# A minibinder against a Sphingobium acyl-CoA thioesterase

The binder covered an exposed β-strand edge and the neighboring helix and loop surface of an acyl-CoA thioesterase from an unclassified Sphingobium. Every effect described here came from evaluating a modelled complex, so structures and outcomes alike were computed rather than measured.

Target sequence: MPFETITKVRFAHIDGASIVFYPRYFEMLNAAVEDWFALELGVDFRSMHTDRGLGVPTVQLSAEFIAPSTLGEDLTISLTPERVGRSSCTYSAVFAATGQDRLRATGTLVCMNLETQTSEPWPEDIRARMVGVLVPDM

Starting binder, 70 residues: SEIRVYRIRARKRGPGELTLIYRDEDLELLSKEVVDGVVRVRLRFRSGRIETADFPRSEYAEVEVEELPQ

This is the structural model for those sequences.
């Protein structure tokens, strides 16, 4: 099952046409990734930073806009990890409301050592949790 | 009417790349211009709505717009 969270479209998210302004989706997506780590992987970003000295930046993001989202809608954000590398994780995301996709995205996260500011392998416990939630290809 | 697909690829001056994909019936690329140091891409949807995507040159080294086969 993908990890799911819900975000309401608010005034701060919309443009003059009352439609979500595209960068606001990426702010919502970043928050959903943080929630995924905290709630499904059991390691929140504060713990990553303060206890492990690690960051989890996004190094690639691709998004396809399917349909507009409007003020007051509840967007369900579904995250599916697709591949776990040594120092990276690729995932797909879908924003949906009323049974309709609004945005589909693919992103790549990397494990970064905050002291050296270079990528490094995922700690084994985190990597094992990521692998444990991968959906088998069917 | 005809489905049209446009892809914007914006490569950051630092690490990272952003790709935006727009699909709509009769989707029209209106312009790609530099306005006050910002690469501005404008698209018109079938509904008449105009999307304006801005990429400051201080943040993005390259911005490419390409029509994709549908």
């Amino acid at each position: 099952m993908p990890f799911e969270t819900i975000t309401k479209v608010r005034f701060a998210h919309i443009d003059g046409a009352s439609i979500v302004f595209y960068p606001r989706y990426f702010e919502m997506l970043n928050a959903a990734v943080e929630d995924w780590f905290a709630l499904e992987l059991g390691v929140d970003f504060r713990s990553m930073h303060t206890d492990r000295g690690l960051g989890v930046p996004t190094v690639q993001l691709s998004a396809e806009f399917i349909a507009p989202s409007t003020l007051g809608e509840d967007l369900t954000i579904s995250l599916t990890p697709e591949r776990v590398g040594r120092s990276s994780c690729t995932y797909s995301a879908v924003f949906a409301a009323t049974g309709q996709d609004r945005l589909r995205a693919t992103g790549t996260l990397v494990c970064m050592n905050l002291e050296t500011q270079t990528s490094e392998p995922w700690p084994e416990d985190i990597r094992a949790r990521m692998v444990g939630v991968l959906v088998p290809d069917m | 009417s005809e489905i049209r697909v446009y892809r914007i690829r914006a490569r950051k001056r630092g690490p990272g790349e952003l790709t935006l994909i727009y699909r709509d019936e009769d989707l029209e690329l209106l312009s790609k211009e530099v306005v006050d140091g910002v690469v501005r891409v404008r698209l018109r949807f079938r509904s008449g709505r105009i999307e304006t995507a801005d990429f400051p040159r201080s943040e993005y080294a390259e911005v490419e717009v390409e029509e994709l086969p549908q």

In the starting model, the binder's second strand paired with the target strand running from Val59 to Phe65, while its fifth strand reached target Tyr22 on a helix. Each variant was built on, and compared with, the best design so far, called the incumbent.

## p.Glu17Asn

Binder Glu17, on the second strand, made a backbone hydrogen bond to target Leu61. Engineered into the incumbent, p.Glu17Asn loosened predicted binding and was dropped. Asn17 kept that bond and added one to target Val59, and binder Arg49 reached target Ile19. These gains did not explain the loss.

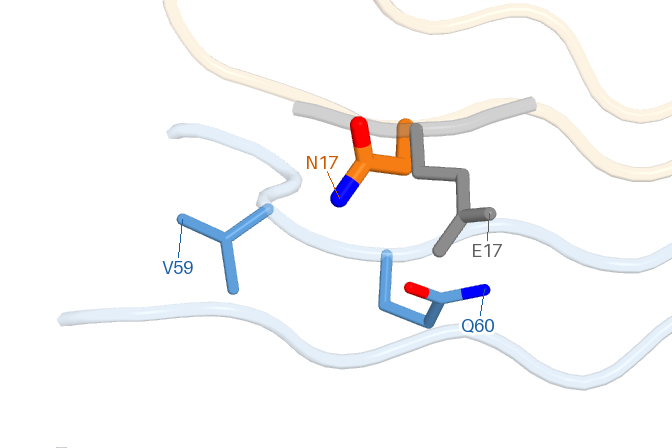
Binder p.Glu17Asn beside target Val59 and Gln60, with the old side chain gray, the new one orange and target residues blue. In every panel, a dashed line is a polar contact in that particular model; the text counts only contacts that most of the models share.

## p.Gly16Arg, p.Leu18Val, p.Leu20Met and p.Arg23His

In the binder, Gly16 grazed target Val59, Leu18 lay against target Phe26 and Leu61, Leu20 contacted target Tyr22, Phe26 and Phe65, and Arg23 formed a salt bridge with target Glu64. When binding was modelled, this variant bound far less strongly than the incumbent and was discarded. No reliable placement emerged. Reshaped hydrophobic contacts and a weakened charge pair were both plausible causes.

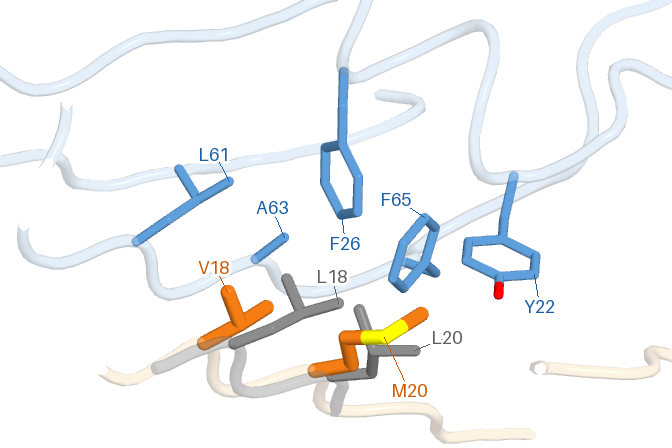
Binder p.Leu20Met and p.Leu18Val with target Tyr22, Phe26, Leu61, Ala63 and Phe65.

## p.Ala53Met

Binder Ala53, on the fifth strand, rested against target Tyr22. The p.Ala53Met variant was predicted to bind far more strongly and became the incumbent. Met53 met the same tyrosine, and binder Arg49 gained contact with target Ile19. The long, flexible side chain probably covered the aromatic ring better than a methyl group could.

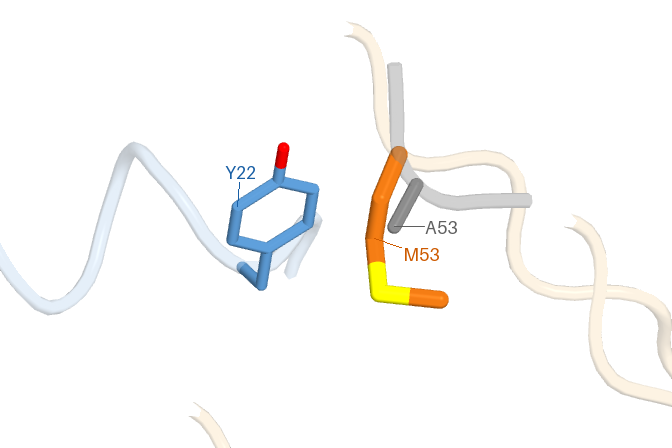
Binder p.Ala53Met beside target Tyr22.

## p.Thr19Gln

Binder Thr19 made backbone hydrogen bonds to target Leu61 and Ala63 and touched target Ser62. By prediction, p.Thr19Gln made a far looser binder, and threonine stayed. The complex had no dependable arrangement. Glutamine can offer the same backbone bonds, so threonine's compact, strand-favoring β-branched shape was probably what mattered.

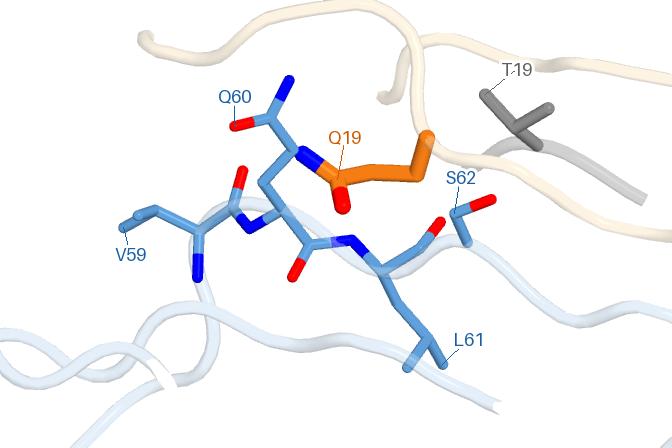
Binder p.Thr19Gln, laid onto the earlier design's pose, with target Val59, Gln60, Leu61 and Ser62.

## p.Glu17Leu, p.Leu18Ile and p.Arg49His

Binder Glu17 now bonded to the backbone of target Val59 and Leu61, binder Leu18 contacted target Phe26 and Leu61, and binder Arg49 touched target Ile19. I'd call this combination a heavy loser for predicted binding, and it was not kept. Leu17 and His49 preserved their contacts, but Ile18 lost Phe26 and only brushed Leu61. Binder Glu51 also came near the like-charged target Asp15. Poorer packing and repulsion may both have contributed.

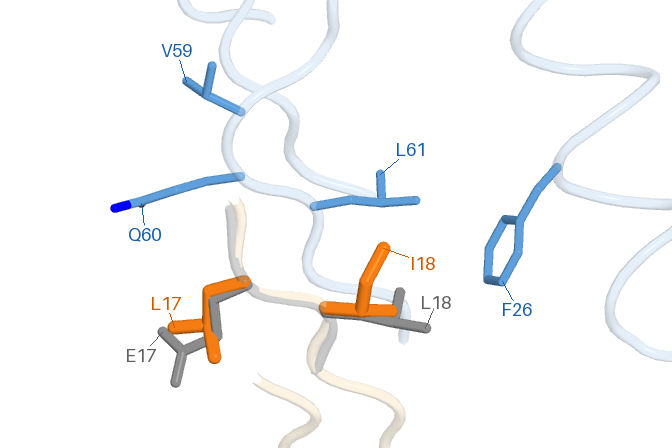
Binder p.Glu17Leu and p.Leu18Ile with target Phe26, Val59, Gln60 and Leu61.

## p.Leu18Ala

Binder Leu18 spanned target Phe26 and Leu61, linking helix and strand. Under p.Leu18Ala, computed binding was far worse, so leucine remained. Alanine scarcely reached Leu61 and missed Phe26. This single mutation suggested that the patch needed leucine's hydrophobic reach, consistent with the poor contact made by isoleucine, which branches closer to the backbone.

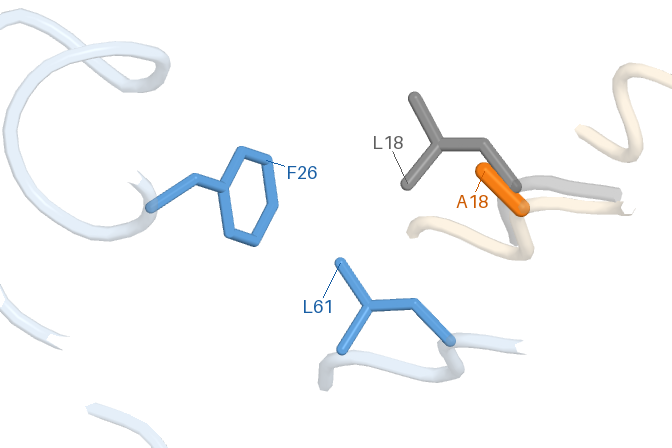
Binder p.Leu18Ala with target Phe26 and Leu61.

## p.Glu17Asp, p.Leu18Asn and p.Leu20Gly

Binder Glu17 paired with the target strand, while binder Leu18 and Leu20 together covered target Tyr22, Phe26, Leu61 and Phe65. Introduced into the incumbent, these mutations greatly loosened predicted binding and were rejected. The binder's position became uncertain. Both leucines' hydrophobic surface was gone, and all three replacements tend to make poor strands, so packing and pairing may have suffered together.

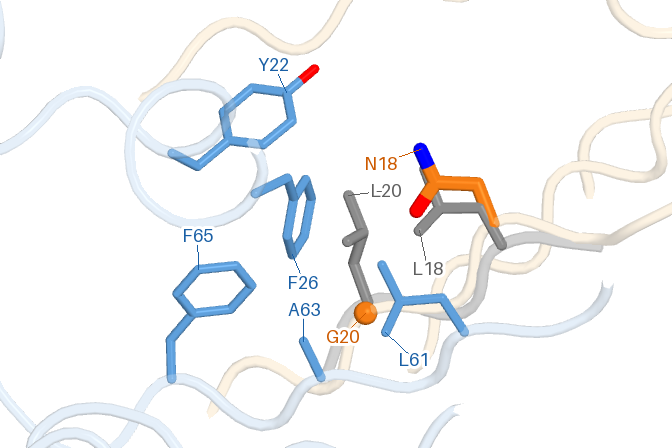
Binder p.Leu20Gly and p.Leu18Asn, laid onto the earlier design's pose, with target Tyr22, Phe26, Leu61, Ala63 and Phe65.

## p.Glu17Gln, p.Leu18Phe, p.Ile21Leu and p.Arg49Lys

Binder Ile21 made backbone bonds to target Ala63 and Phe65 and leaned on target Glu64. Binder Glu17 bonded to target Val59 and Leu61, Leu18 met target Phe26 and Leu61, and Arg49 met target Ile19. Assessed computationally, the variant bound far less strongly, and the incumbent stood. No trustworthy complex resulted. Phenylalanine may have been too bulky, or the loss of β-branching at 21 may have weakened the strand.

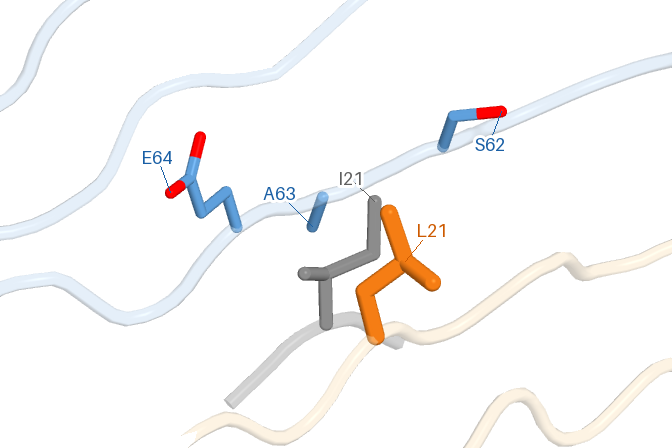
Binder p.Ile21Leu with target Ser62, Ala63 and Glu64.

## p.Pro15Phe

Binder Pro15, in the loop before the second strand, had no consistent target contact. The p.Pro15Phe variant was expected to bind about as strongly as the incumbent and was not adopted. Phe15 settled against target Val59 and Met112, but this peripheral hydrophobic contact apparently added little.

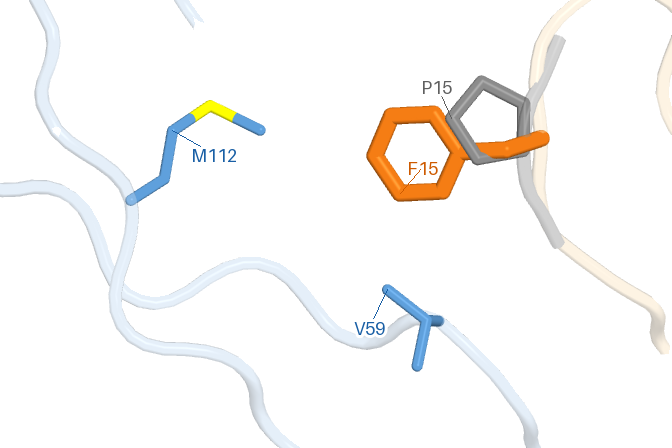
Binder p.Pro15Phe with target Val59 and Met112.

## p.Leu18Glu, p.Ile21Leu and p.Tyr22Phe

Binder Leu18 contacted target Phe26 and Leu61, binder Ile21 paired with target Ala63 and Phe65, and binder Tyr22 lay against Phe65. These mutations made a far looser binder in the prediction and were set aside. No convincing pose was found. A carboxylate facing a hydrophobic patch was the likeliest cause, though it was not tested alone.

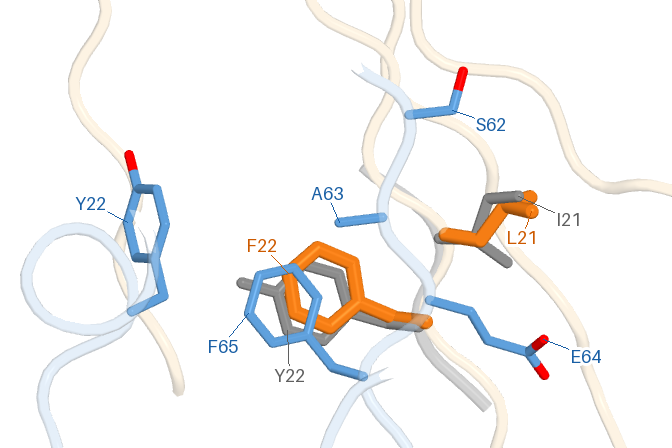
Binder p.Ile21Leu and p.Tyr22Phe with target Tyr22, Ser62, Ala63, Glu64 and Phe65.

## p.Thr19Phe, p.Glu51Phe and p.Met53Thr

Binder Thr19 paired with the target strand, binder Glu51 skimmed target Phe21 and Tyr22, and binder Met53 rested on that tyrosine. I'd rate the trio a major loss for modelled binding, and it went no further. The docking was unresolved. Losing threonine at 19 and shortening residue 53 both ran against earlier single-mutation results, so either might have sufficed.

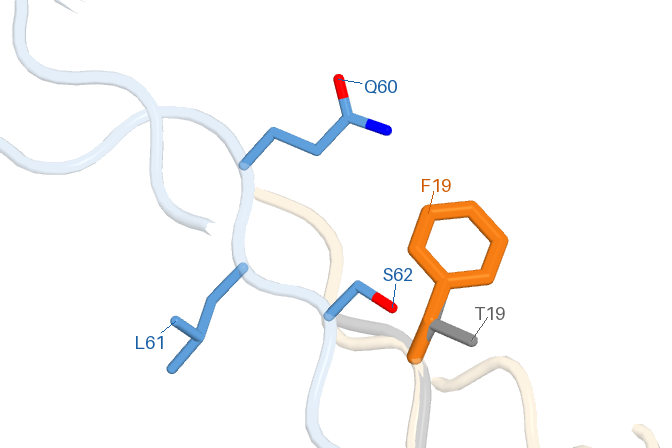
Binder p.Thr19Phe with target Gln60, Leu61 and Ser62.

## p.Tyr22Arg, p.Glu25Gly and p.Arg46Ala

Binder Tyr22 contacted target Phe65, whereas binder Glu25 and Arg46 sat in loops without lasting target contacts. With these mutations, predicted binding was better, and the variant became the incumbent. Arg22 still lay against Phe65. Binder Arg23 and Asp24 gained backbone bonds to that residue, and Arg23 now packed against target Glu64. The loop may have relaxed to extend the pairing, but no single mutation could be credited.

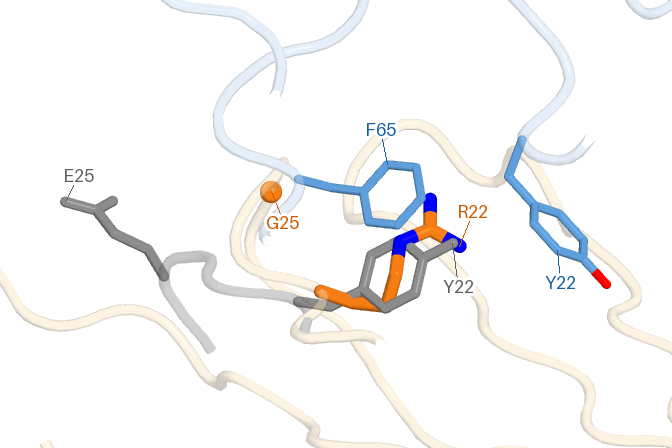
Binder p.Tyr22Arg and p.Glu25Gly with target Tyr22 and Phe65.

## p.Glu2Pro, p.Pro15Phe, p.Asp26Val and p.Arg57Glu

Of these binder loop residues, only Pro15 touched the target, lightly, at Val59. Built into the incumbent, the four mutations tightened predicted binding and were carried forward. Phe15 packed against Val59, while the others stayed clear of the target. Since p.Pro15Phe alone had been neutral earlier, the gain may have depended on the new background or on indirect effects of its companions.

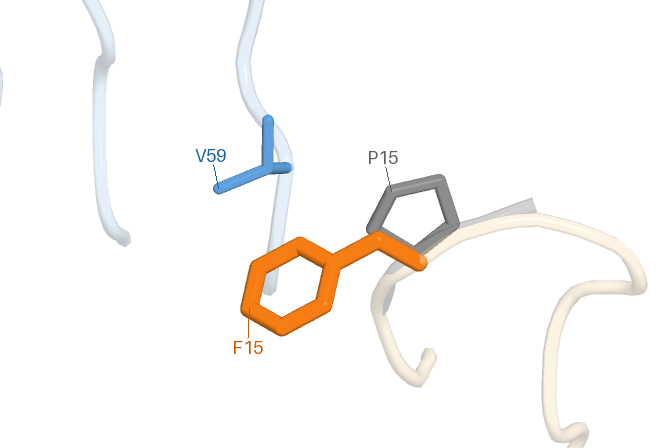
Binder p.Pro15Phe beside target Val59.

## p.Leu20Ile, p.Arg23Met and p.Glu51Leu

Binder Leu20 contacted target Tyr22, Phe26 and Phe65. Binder Arg23 formed the salt bridge with target Glu64 and a backbone bond to Phe65, and binder Glu51 lay against target Phe21 and Tyr22. In the modelled comparison, this variant bound far less strongly and was discarded. Its placement was unreliable. Methionine could not form the salt bridge, and isoleucine may have fitted the aromatic cluster poorly.

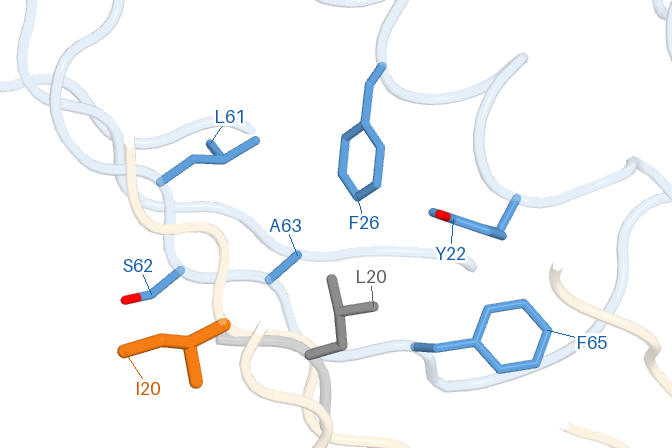
Binder p.Leu20Ile with target Tyr22, Phe26, Leu61, Ser62, Ala63 and Phe65.

## p.Pro2Glu, p.Arg22Tyr, p.Pro56Asp and p.Glu62Asp

Binder Arg22 touched target Phe65, while binder Pro2, Pro56 and Glu62 had no persistent target contacts. The variant was predicted to bind far less strongly, leaving the incumbent in place. The restored tyrosine still met Phe65, and binder Glu17, Leu18 and Asp24 gained contacts with target Val59, Phe26 and Ile66, respectively. However, binder Arg49 lost a salt bridge that it had acquired with target Asp15. That loss, or a disturbed binder fold, might have outweighed the gains.

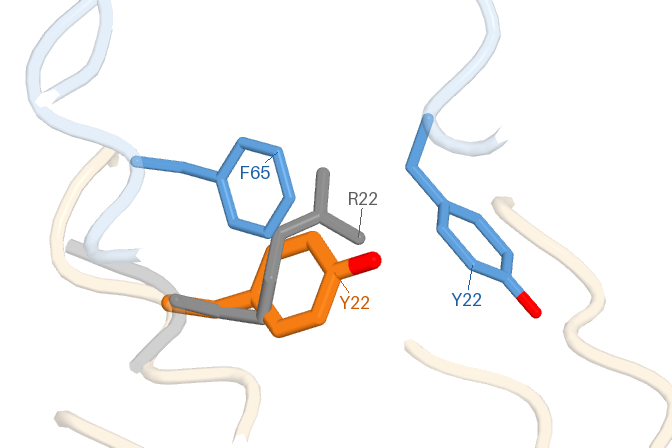
Binder p.Arg22Tyr with target Tyr22 and Phe65.

## p.Met53Trp

Binder Met53 lay against target Tyr22. On its own, p.Met53Trp made a far looser binder by prediction, so methionine stayed. Tryptophan reached target Tyr22, Phe26 and Phe65, but binder Leu20 lost target Tyr22 and binder Glu51 lost target Phe21. The rigid ring probably crowded its neighbors, suggesting room for more than alanine but less than tryptophan.

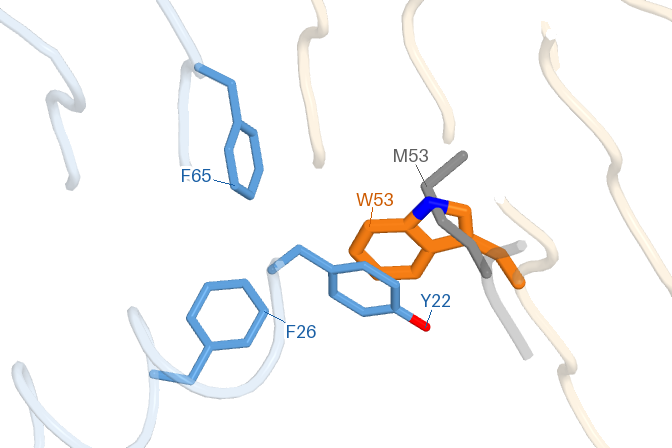
Binder p.Met53Trp with target Tyr22, Phe26 and Phe65.

## p.Leu20Met, p.Ile21Met, p.Met53Trp and p.Asp54Asn

Binder Leu20 occupied the target's aromatic cluster, binder Ile21 paired with target Ala63 and Phe65, and binder Met53 and, marginally, Asp54 touched target Tyr22. I'd count this set a large loss for predicted binding, and it was not retained. Met20, Met21 and Asn54 kept the old contacts, Trp53 added Phe65, and binder Leu18 regained target Phe26, but binder Glu51 approached the like-charged target Asp15. Tryptophan, already harmful alone, could have accounted for the decline.

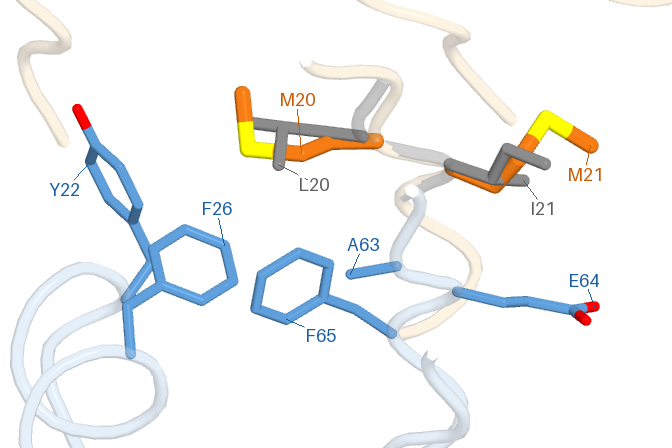
Binder p.Leu20Met and p.Ile21Met with target Tyr22, Phe26, Ala63, Glu64 and Phe65.

## p.Leu20Val, p.Asp24Glu and p.Arg49Ile

Binder Leu20 met the three target aromatics, and binder Asp24 bonded to target Phe65 and touched Ala67. Binder Arg49 lay along target Asp15, Ala17 and Ile19, forming a salt bridge with the aspartate. Under these mutations, computed binding was far worse, and the incumbent remained. No clear binding mode survived. Valine's shorter reach and the missing positive charge were both credible reasons.

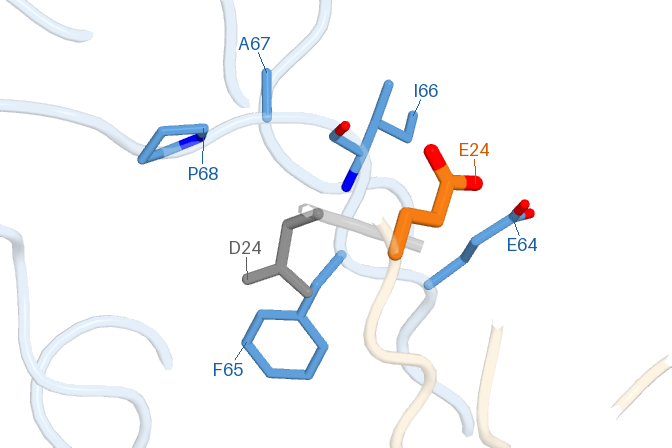
Binder p.Asp24Glu, laid onto the earlier design's pose, with target Glu64, Phe65, Ile66, Ala67 and Pro68.

## p.Leu18Ile, p.Arg23Leu and p.Met53Val

Binder Leu18 contacted target Leu61, binder Arg23 engaged target Glu64 and Phe65, and binder Met53 covered target Tyr22. Engineered into the incumbent, these mutations sharply loosened predicted binding and were dropped. The model could not place the binder with confidence. Losing the salt bridge while reshaping two hydrophobic contacts probably weakened several anchors at once.

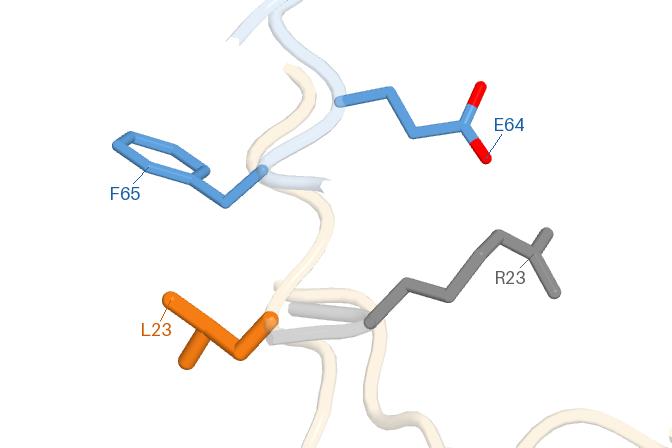
Binder p.Arg23Leu, laid onto the earlier design's pose, with target Glu64 and Phe65.

## The final design

The best design carried p.Ala53Met, then p.Tyr22Arg, p.Glu25Gly and p.Arg46Ala, and finally p.Glu2Pro, p.Pro15Phe, p.Asp26Val and p.Arg57Glu. It was predicted to bind far better than the starting design, through a confidently modelled interface.

Final sequence: SPIRVYRIRARKRGFGELTLIRRDGVLELLSKEVVDGVVRVRLRFASGRIETMDFPESEYAEVEVEELPQ

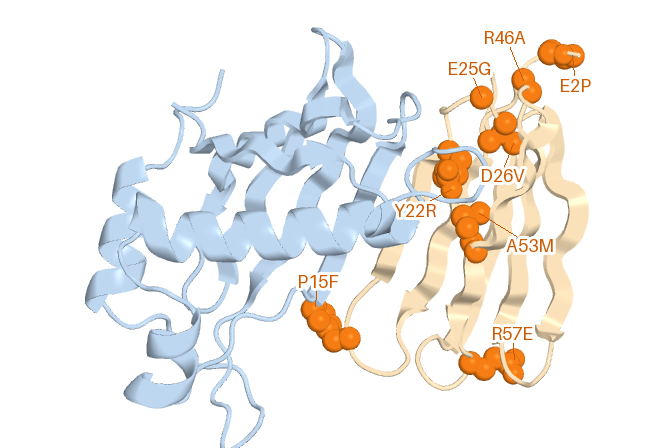
The whole final complex, with the target pale blue, the binder pale orange and side chains that differ from the start as orange spheres.

## What the predictions favor

The predictions favored a binder strand paired with target Leu61, Ala63 and Phe65, with backbone bonds continuing through binder residues 23 and 24. Single mutations supported Glu17 and a compact Thr19 on that strand, Leu18 against target Leu61, and a flexible, medium-sized Met53 on target Tyr22.

Evidence from combined mutations was less direct. It favored binder Leu20 among target Tyr22, Phe26 and Phe65, a β-branched Ile21, and Arg23 and Arg49 opposite target Glu64 and Asp15, respectively. Binder Arg22 and Phe15 belonged to improved variants but had no demonstrated benefit alone.

The modelled results argued against shrinking either leucine or making it polar, replacing Thr19, placing tryptophan at 53, removing the salt bridges, or bringing binder Glu51 near target Asp15. Extra contacts alone did not ensure better predicted binding, especially when they displaced existing ones.